Designing a minibinder against a DUF6884 domain-containing protein

How can a small helical protein grip a surface where charged side chains lie among aromatic and aliphatic ones? Covering nonpolar groups is generally rewarding, but any polar group buried with them needs a partner to replace the water it loses. That is the problem posed by this site on the DUF6884 domain-containing protein of a Heimdallarchaeota archaeon.

The target sequence, possibly one domain of the protein: MSPPKYLLIISCGKKKSEELKHHALKAEEAYKGPMFQVINKAKRENRWGDNLKLGVVSAKYGFLRESDLITYYDLKMTKPIAKQLHSKVIESIRSWYYAELFSLIYVIMGKDYLASVKGLEDYIKTDVRIENMGGLGLGQRKLLDFLNSIDISGLDS

The starting binder, of 91 residues: MKEEEKLEKLLKEVENAKNREELMKKADAFVEEIIKNNPKMTEEQAEALREHPEAVLKKREKKEGKKLSFPEMRKIIAKGAKYEFLGYLSQ

Backbone model:
């Protein structure tokens, strides 16, 4: 019996690694904002297992899987941009869902990003939870609560 | 390509369905063609895709506490098929 698989989707945020000025990085390494700080801490504390995947919504790229390479860019997400990306983001998440068969997809994103996933739960069979990040501290708390709620007891490095 | 033409024809049939019975029948036909054209798909993945049309309608009706109107039902099913077609084209 396979352990349940989880997908966490967050907004990319503004802060990026200085290394992006010199070479491409995986999306999971490229962003340095507060939500990524929580994720990186969880990884250092062995609370991030192989059954948890990260997706990122980006104003430039649409939807990124954790291992997708990006280069430096400076484009702020807006609601009009999020609406333009909607079909691409939904399709990308559906594609990954049917490749991995996630048991739960949890979305925490800022207000301007949420239009990119509007109605996602109607197009994916599994449980989908979509939350507004709210303020910075509230978003980090929601992410921590999610990480503490999932079963990581079977996870290995 | 012949596979893309057939899929696009089936997608249009889903979009133009006139009632629930026709909609679900056409959605099932579309899903089977997607599966046929994706030899790398595992049996588990194929079954998940076959279950998708009925499952998402039941999920939405459970959340809403009421039955969906046919136009809303068609919108959900047709959009799901469209996303699947776009995913096929991206391969």
């Amino acid at each position: 019996m396979s352990p349940p698989k989880y997908l966490l989707i967050i907004s990319c945020g503004k802060k990026k690694s200085e290394e992006l000025k010199h070479h491409a990085l995986k999306a999971e390494e490229a962003y340095k904002g507060p939500m990524f700080q929580v994720i990186n801490k969880a990884k250092r504390e062995n609370r991030w297992g192989d059954n948890l995947k990260l997706g990122v919504v980006s104003a430039k790229y649409g939807f990124l899987r954790e291992s997708d390479l990006i280069t430096y860019y400076d484009l702020k997400m807006t609601k009009p941009i999020a609406k333009q990306l909607h079909s691409k983001v939904i399709e990308s998440i559906r594609s990954w869902y049917y490749a991995e068969l996630f048991s739960l997809i949890y979305v925490i994103m800022g207000k301007d990003y949420l239009a990119s996933v509007k109605g996602l739960e109607d197009y994916i069979k599994t449980d989908v939870r979509i939350e507004n990040m709210g303020g910075l501290g509230l978003g980090q708390r929601k992410l921590l609560d999610f990480l503490n709620s999932i079963d990581i007891s079977g996870l290995d490095s | 390509m012949k596979e893309e033409e057939k899929l696009e024809k089936l997608l249009k049939e889903v979009e133009n369905a006139k009632n629930r019975e026709e909609l679900m029948k056409k959605a099932d036909a579309f899903v089977e063609e997607i599966i046929k054209n994706n030899p790398k798909m595992t049996e588990e993945q194929a079954e998940a895709l076959r279950e998708h049309p009925e499952a998402v309608l039941k999920k939405r009706e459970k959340k809403e506490g009421k039955k969906l109107s046919f136009p809303e039902m068609r919108k959900i099913i047709a959009k799901g098929a469209k996303y699947e077609f776009l995913g096929y084209l991206s391969q």

None of these binders has been made or assayed; all structures and effects on binding are predictions.

The binder meets the target mainly through its helices 3 and 4. Each mutant is built from and compared with the reference, the best design so far, which at first is the starting binder. Mutated positions always belong to the binder.

1. Q: What happens with V to F at position 56 and E to W at position 84? A: Predicted affinity falls sharply. In the reference, V56 of helix 3 rests against target D122, and E84 of helix 4 forms a salt bridge with target R94. The mutant has no reliable modelled pose. Two bulky rings may crowd the interface, but their effects cannot be separated, and neither is kept.

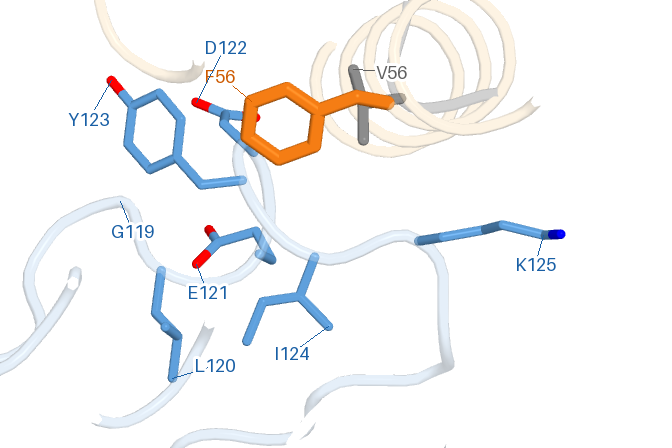
V to F at position 56, laid onto the reference pose near target E121 to K125, with the old side chain gray, the new one orange and target residues blue. Only one of the repeated predictions is pictured each time, with dashes for its possible hydrogen bonds; the discussion ignores those that don't recur across predictions.

2. Q: How does the binder take A to Q at position 48 with E to W at position 51? A: It is predicted to bind far worse. Both sit in helix 3, where A48 touches target Y98 and E51 pairs with the charge of target K125. The mutant cannot be placed with confidence. Added bulk or the missing salt bridge could be responsible, and the reference stands.

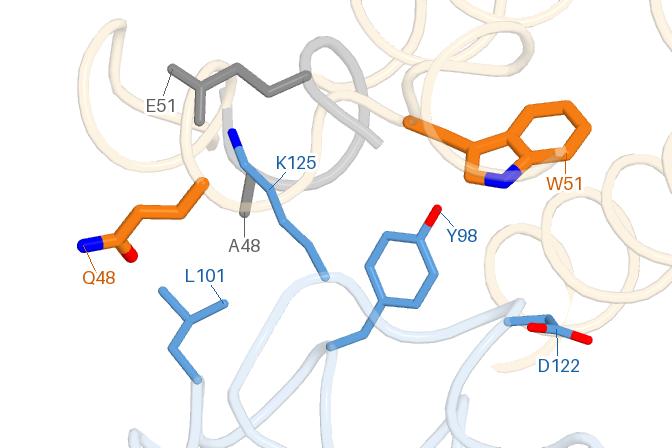
A to Q at position 48 and E to W at position 51, with target Y98, L101, D122 and K125.

3. Q: What does R to L at position 60 do? A: The mutant is a much poorer predicted binder and is set aside. R60, in helix 3, lies against target D122 and forms a salt bridge with it. Leucine cannot pair with a carboxylate, and no dependable pose emerges, which suggests that this version of the interface relies on the charge pair.

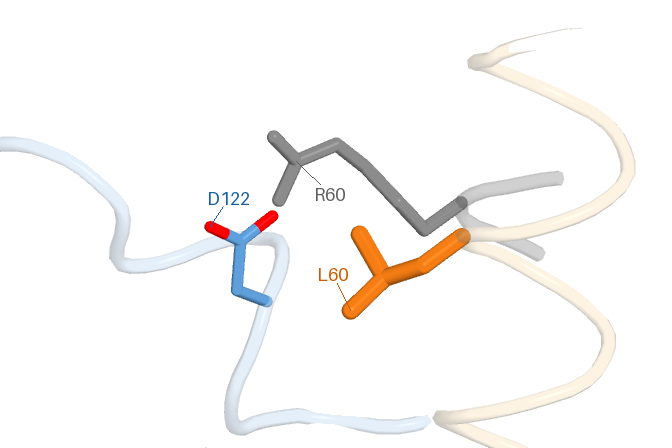
R to L at position 60, with target D122.

4. Q: What about E to Q at position 84? A: Predicted affinity rises, and this mutant becomes the reference. The salt bridge to target R94 gives way to a hydrogen bond with the same residue, and binder V56 gains contact with target K125. A neutral amide may be cheaper to shield from water than a carboxylate, while still offering arginine a partner.

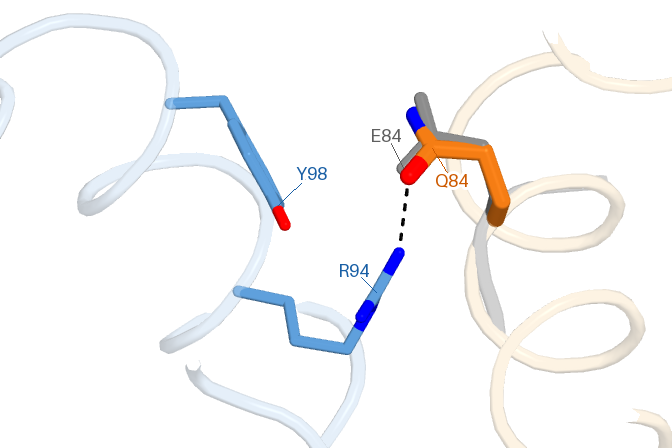
E to Q at position 84, with target R94 and Y98.

5. Q: What follows from H to E at position 52 together with R to L at position 60? A: The pair is computed to be favorable, and both mutations enter the reference. H52, in helix 3, hydrogen-bonds to target R94 and Y98 and touches Y123. E52 keeps the Y98 bond but trades R94 and Y123 for packing on I124 and K125 and a hydrogen bond to the K125 backbone. L60 gives up the salt bridge and lies against target D122 and Y123. The whole pose shifts: binder M41 reaches target L101, E51 packs against K125 and V56 meets Y123, while binder E44, Q45 and A48 lose their respective contacts with L101, the A99 backbone and Y98. Leucine, so costly in mutant 3, may suit this new geometry. Position 84 also differs from that mutant, however, so E52 cannot take sole credit.

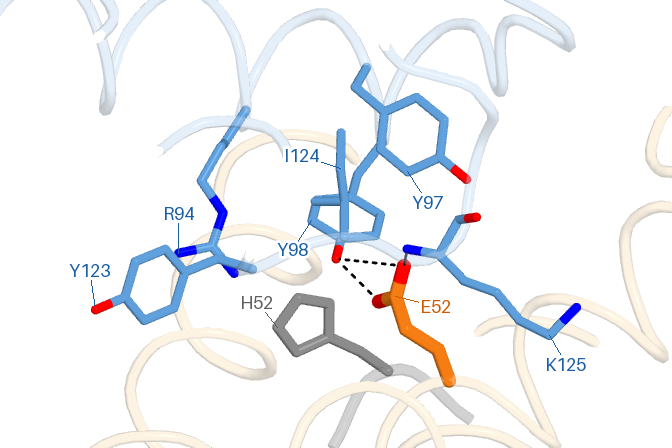
H to E at position 52, with target R94, Y97, Y98 and Y123 to K125.

6. Q: How do E to N at position 52 and G to F at position 87 fare? A: The mutant is predicted to bind much worse, so the reference is unchanged. E52 links target Y98 to the K125 backbone, while G87 in helix 4 only grazes target S95, Y98 and A99. No trustworthy pose is found. Asparagine may be too short to make both bonds, or phenylalanine too large for the space beside glycine.

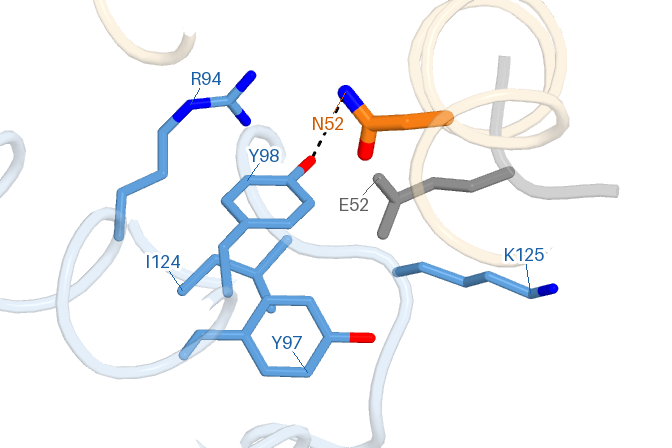
E to N at position 52, with target R94, Y97, Y98, I124 and K125.

7. Q: What is the effect of T to A at position 42 with Q to F at position 84? A: The combination is computed to be strongly unfavorable and is dropped. T42, in a loop, just brushes target S2, and since the pose shifted, Q84 lies against target Y98. The mutant has no convincing placement. Both mutants with an aromatic ring at 84 have lost their pose, hinting at limited room, though each carries a second mutation.

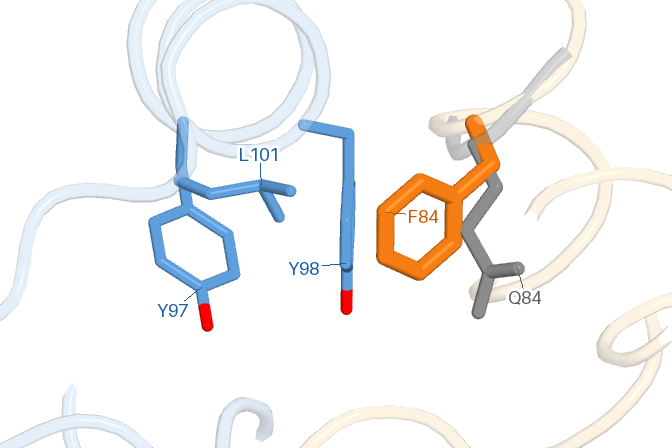
Q to F at position 84, laid onto the reference pose, with target Y97, Y98 and L101.

8. Q: And E to N at position 52 with L to K at position 86? A: Predicted affinity falls steeply, and the reference stays. L86, in helix 4, makes only glancing contact with target E91 and S95, and the mutant's pose is too uncertain to read. The mutation shared with mutant 6 makes the loss of E52 and its hydrogen bonds the likelier cause, but N52 is never tried alone.

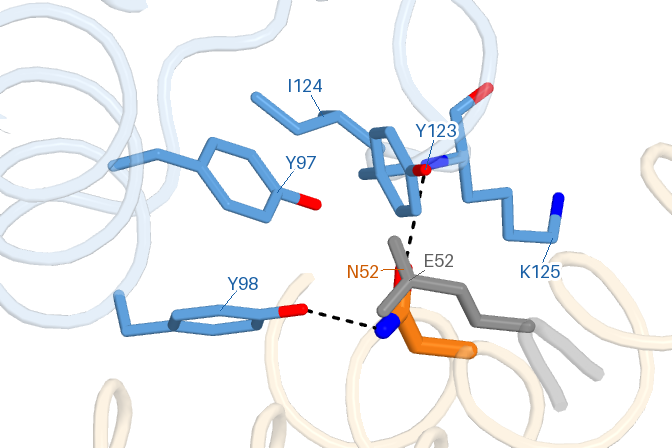
E to N at position 52, with target Y97, Y98 and Y123 to K125.

9. Q: What comes of A to G at position 55 and V to T at position 56? A: This is a far poorer predicted binder, and neither mutation is retained. A55 packs against target K125, which glycine scarcely reaches. T56 still contacts target Y123 and I124, as valine does, but brings a hydroxyl to a largely nonpolar patch. Glycine also tends to loosen a helix, so either mutation could account for the loss.

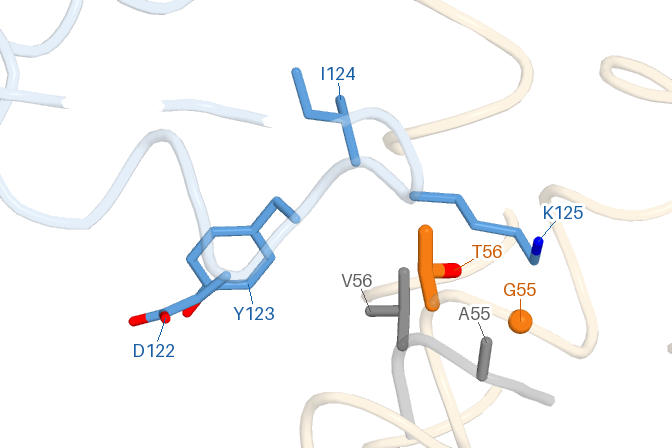
A to G at position 55 and V to T at position 56, with target D122 to K125.

10. Q: How does Q to R at position 84 compare? A: It is predicted to bind worse and is not kept. Arginine rests on target Y98 as glutamine does, and binder L49 and I76 even gain contacts with target L101 and Y123, respectively. The contacts do not explain the decline, although a positive charge near target R94 could be a cost.

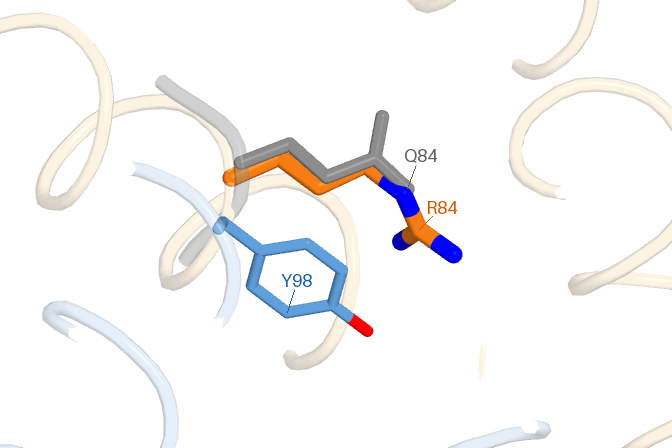
Q to R at position 84, with target Y98.

11. Q: What does Q to V at position 84 bring? A: Predicted affinity is about the same, so the reference keeps Q84. Valine preserves the packing on target Y98, while binder L49 gains contact with target L101 and binder E52 a hydrogen bond to target Y97. In this pose, position 84 seems to need no amide; a modest, uncharged side chain is enough.

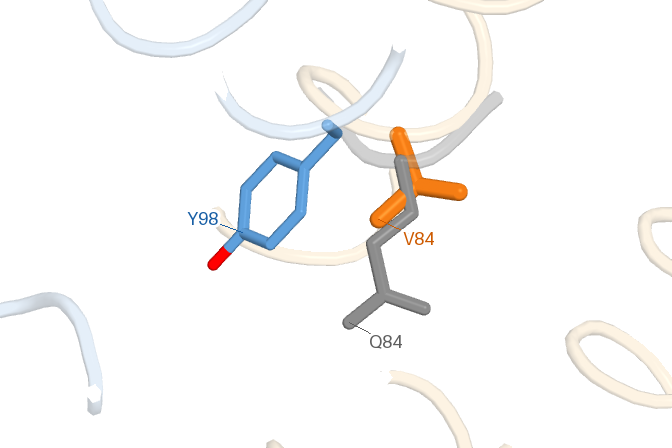
Q to V at position 84, with target Y98.

12. Q: What happens with V to M at position 56? A: The mutation is computed to be highly unfavorable and is discarded. Valine touches both target Y123 and I124, but methionine reaches only Y123. Its neighbors suffer too: binder E51 loses its packing on K125, E52 its bond to the K125 backbone, and L60 its contact with Y123. The longer side chain probably props helix 3 away from this stretch of the target.

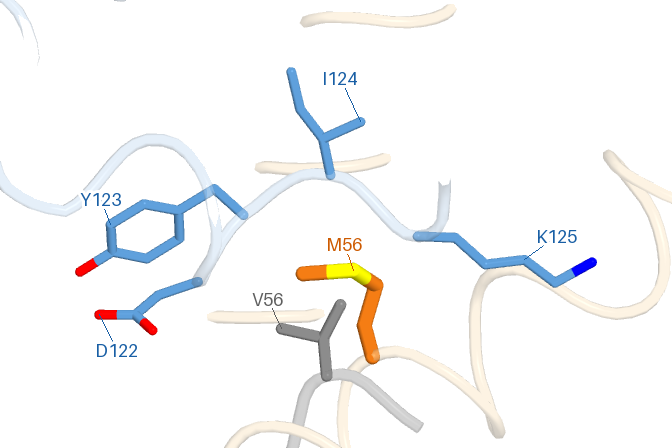
V to M at position 56, with target D122 to K125.

13. Q: How does the interface respond to L to F at position 49? A: Predicted affinity falls, and L49 stays. This helix 3 residue lies against target Y98, and phenylalanine extends the contact to L101. However, binder M41 loses its own hold on L101, and binder E51 no longer packs on K125. The ring appears to win its contact by disturbing others.

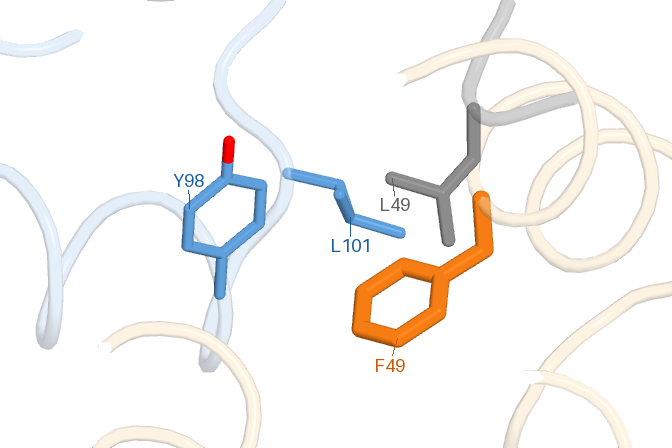
L to F at position 49, with target Y98 and L101.

14. Q: What about K to R at position 40? A: The mutant is predicted to bind about as well as the reference, which remains in place. Neither side chain makes lasting contact with the target from this loop position, and the charge is conserved, so little change is to be expected.

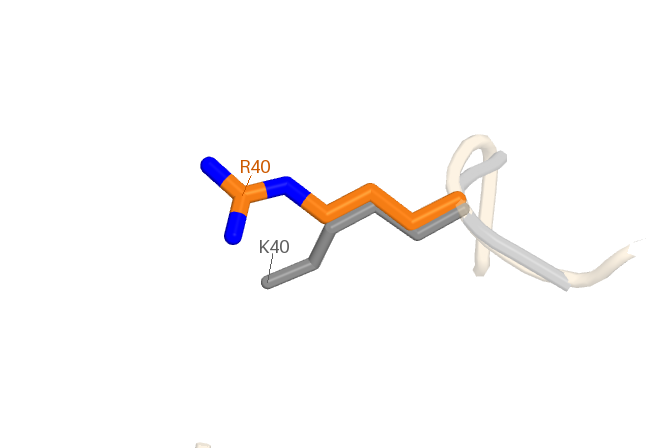
K to R at position 40, with no target residue close enough to be drawn.

15. Q: What does S to M at position 90 do? A: The mutant is a better predicted binder and becomes the reference. Binder S90, at the end of helix 4, only skims target R65 and A99. Methionine settles against target R65, S95, W96 and A99. Its flexible, nonpolar side chain probably covers surface that serine is too short to reach.

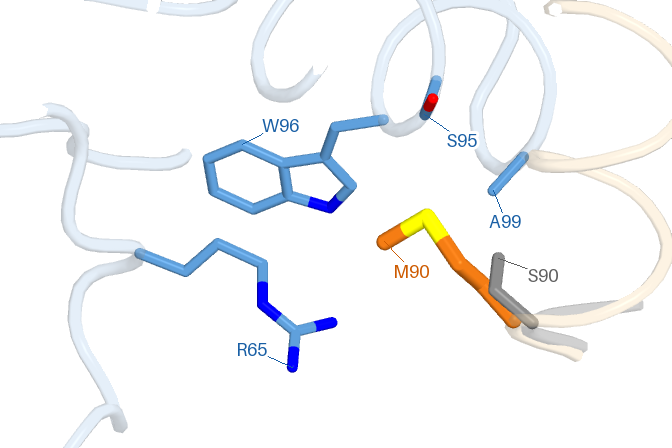
S to M at position 90, with target R65, S95, W96 and A99.

16. Q: What results from E to W at position 52 with K to R at position 59? A: The mutant is predicted to bind far worse, and the reference holds. E52 bonds to target Y98 and the K125 backbone, while K59, also in helix 3, bonds to the backbone of target E121 and I124 and lies against D122. No credible pose remains. Tryptophan cannot mimic a carboxylate, and arginine may fit the backbone carbonyls differently from lysine, but the blame cannot be divided.

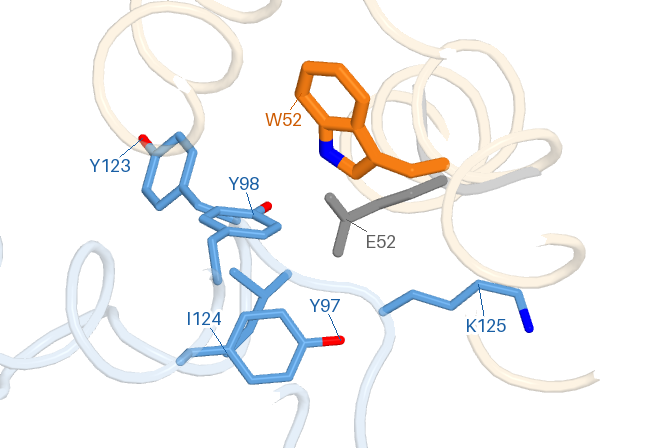
E to W at position 52, laid onto the reference pose, with target Y97, Y98 and Y123 to K125.

The best design overall is mutant 15, which carries H to E at position 52, R to L at position 60, E to Q at position 84 and S to M at position 90. It is predicted to bind far better than the starting binder, and its interface is modelled with confidence.

Its sequence: MKEEEKLEKLLKEVENAKNREELMKKADAFVEEIIKNNPKMTEEQAEALREEPEAVLKKLEKKEGKKLSFPEMRKIIAKGAKYQFLGYLMQ

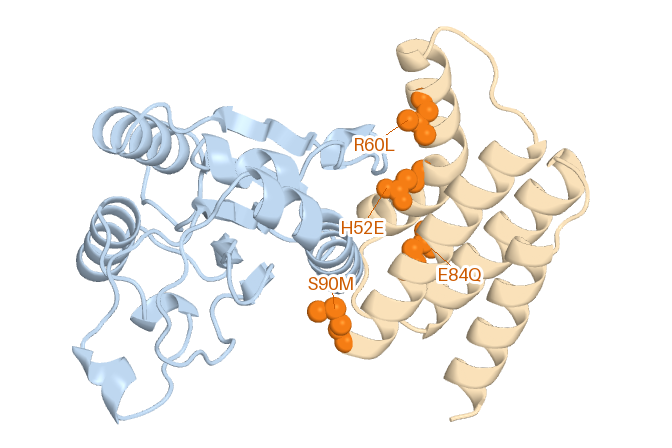
The whole final complex, with the target pale blue, the binder pale orange and the side chains that differ from the start shown as orange spheres.

What does this target want from a binder? Along helix 3, the predictions favor a close fit to target E121 through K125. Binder A55 and V56 supply compact nonpolar packing, E52 bridges Y98 and the K125 backbone, and K59 bonds to the backbone of E121 and I124. On either side, binder E51 and K63 form salt bridges with target K125 and D122. Leucine at 60 is favored only in the shifted pose seen with E52 and Q84.

Target Y98 gathers binder L49, E52, Y83 and Q84 around it, while binder M41 and Q45 cover target L101. At 84 the predictions favor a modest neutral residue, glutamine or valine, and at 90 a methionine that reaches target R65, S95, W96 and A99.

They argue against methionine at 56, phenylalanine at 49 and arginine at 84. Replacing E52, altering 55 and 56 together, and adding aromatic rings at 51, 56, 84 or 87 also look risky, though that evidence comes only from double mutants. Extra bulk is predicted to pay where the target is barely reached, as at 90, and to cost where packing is already established, as at 49 and 56.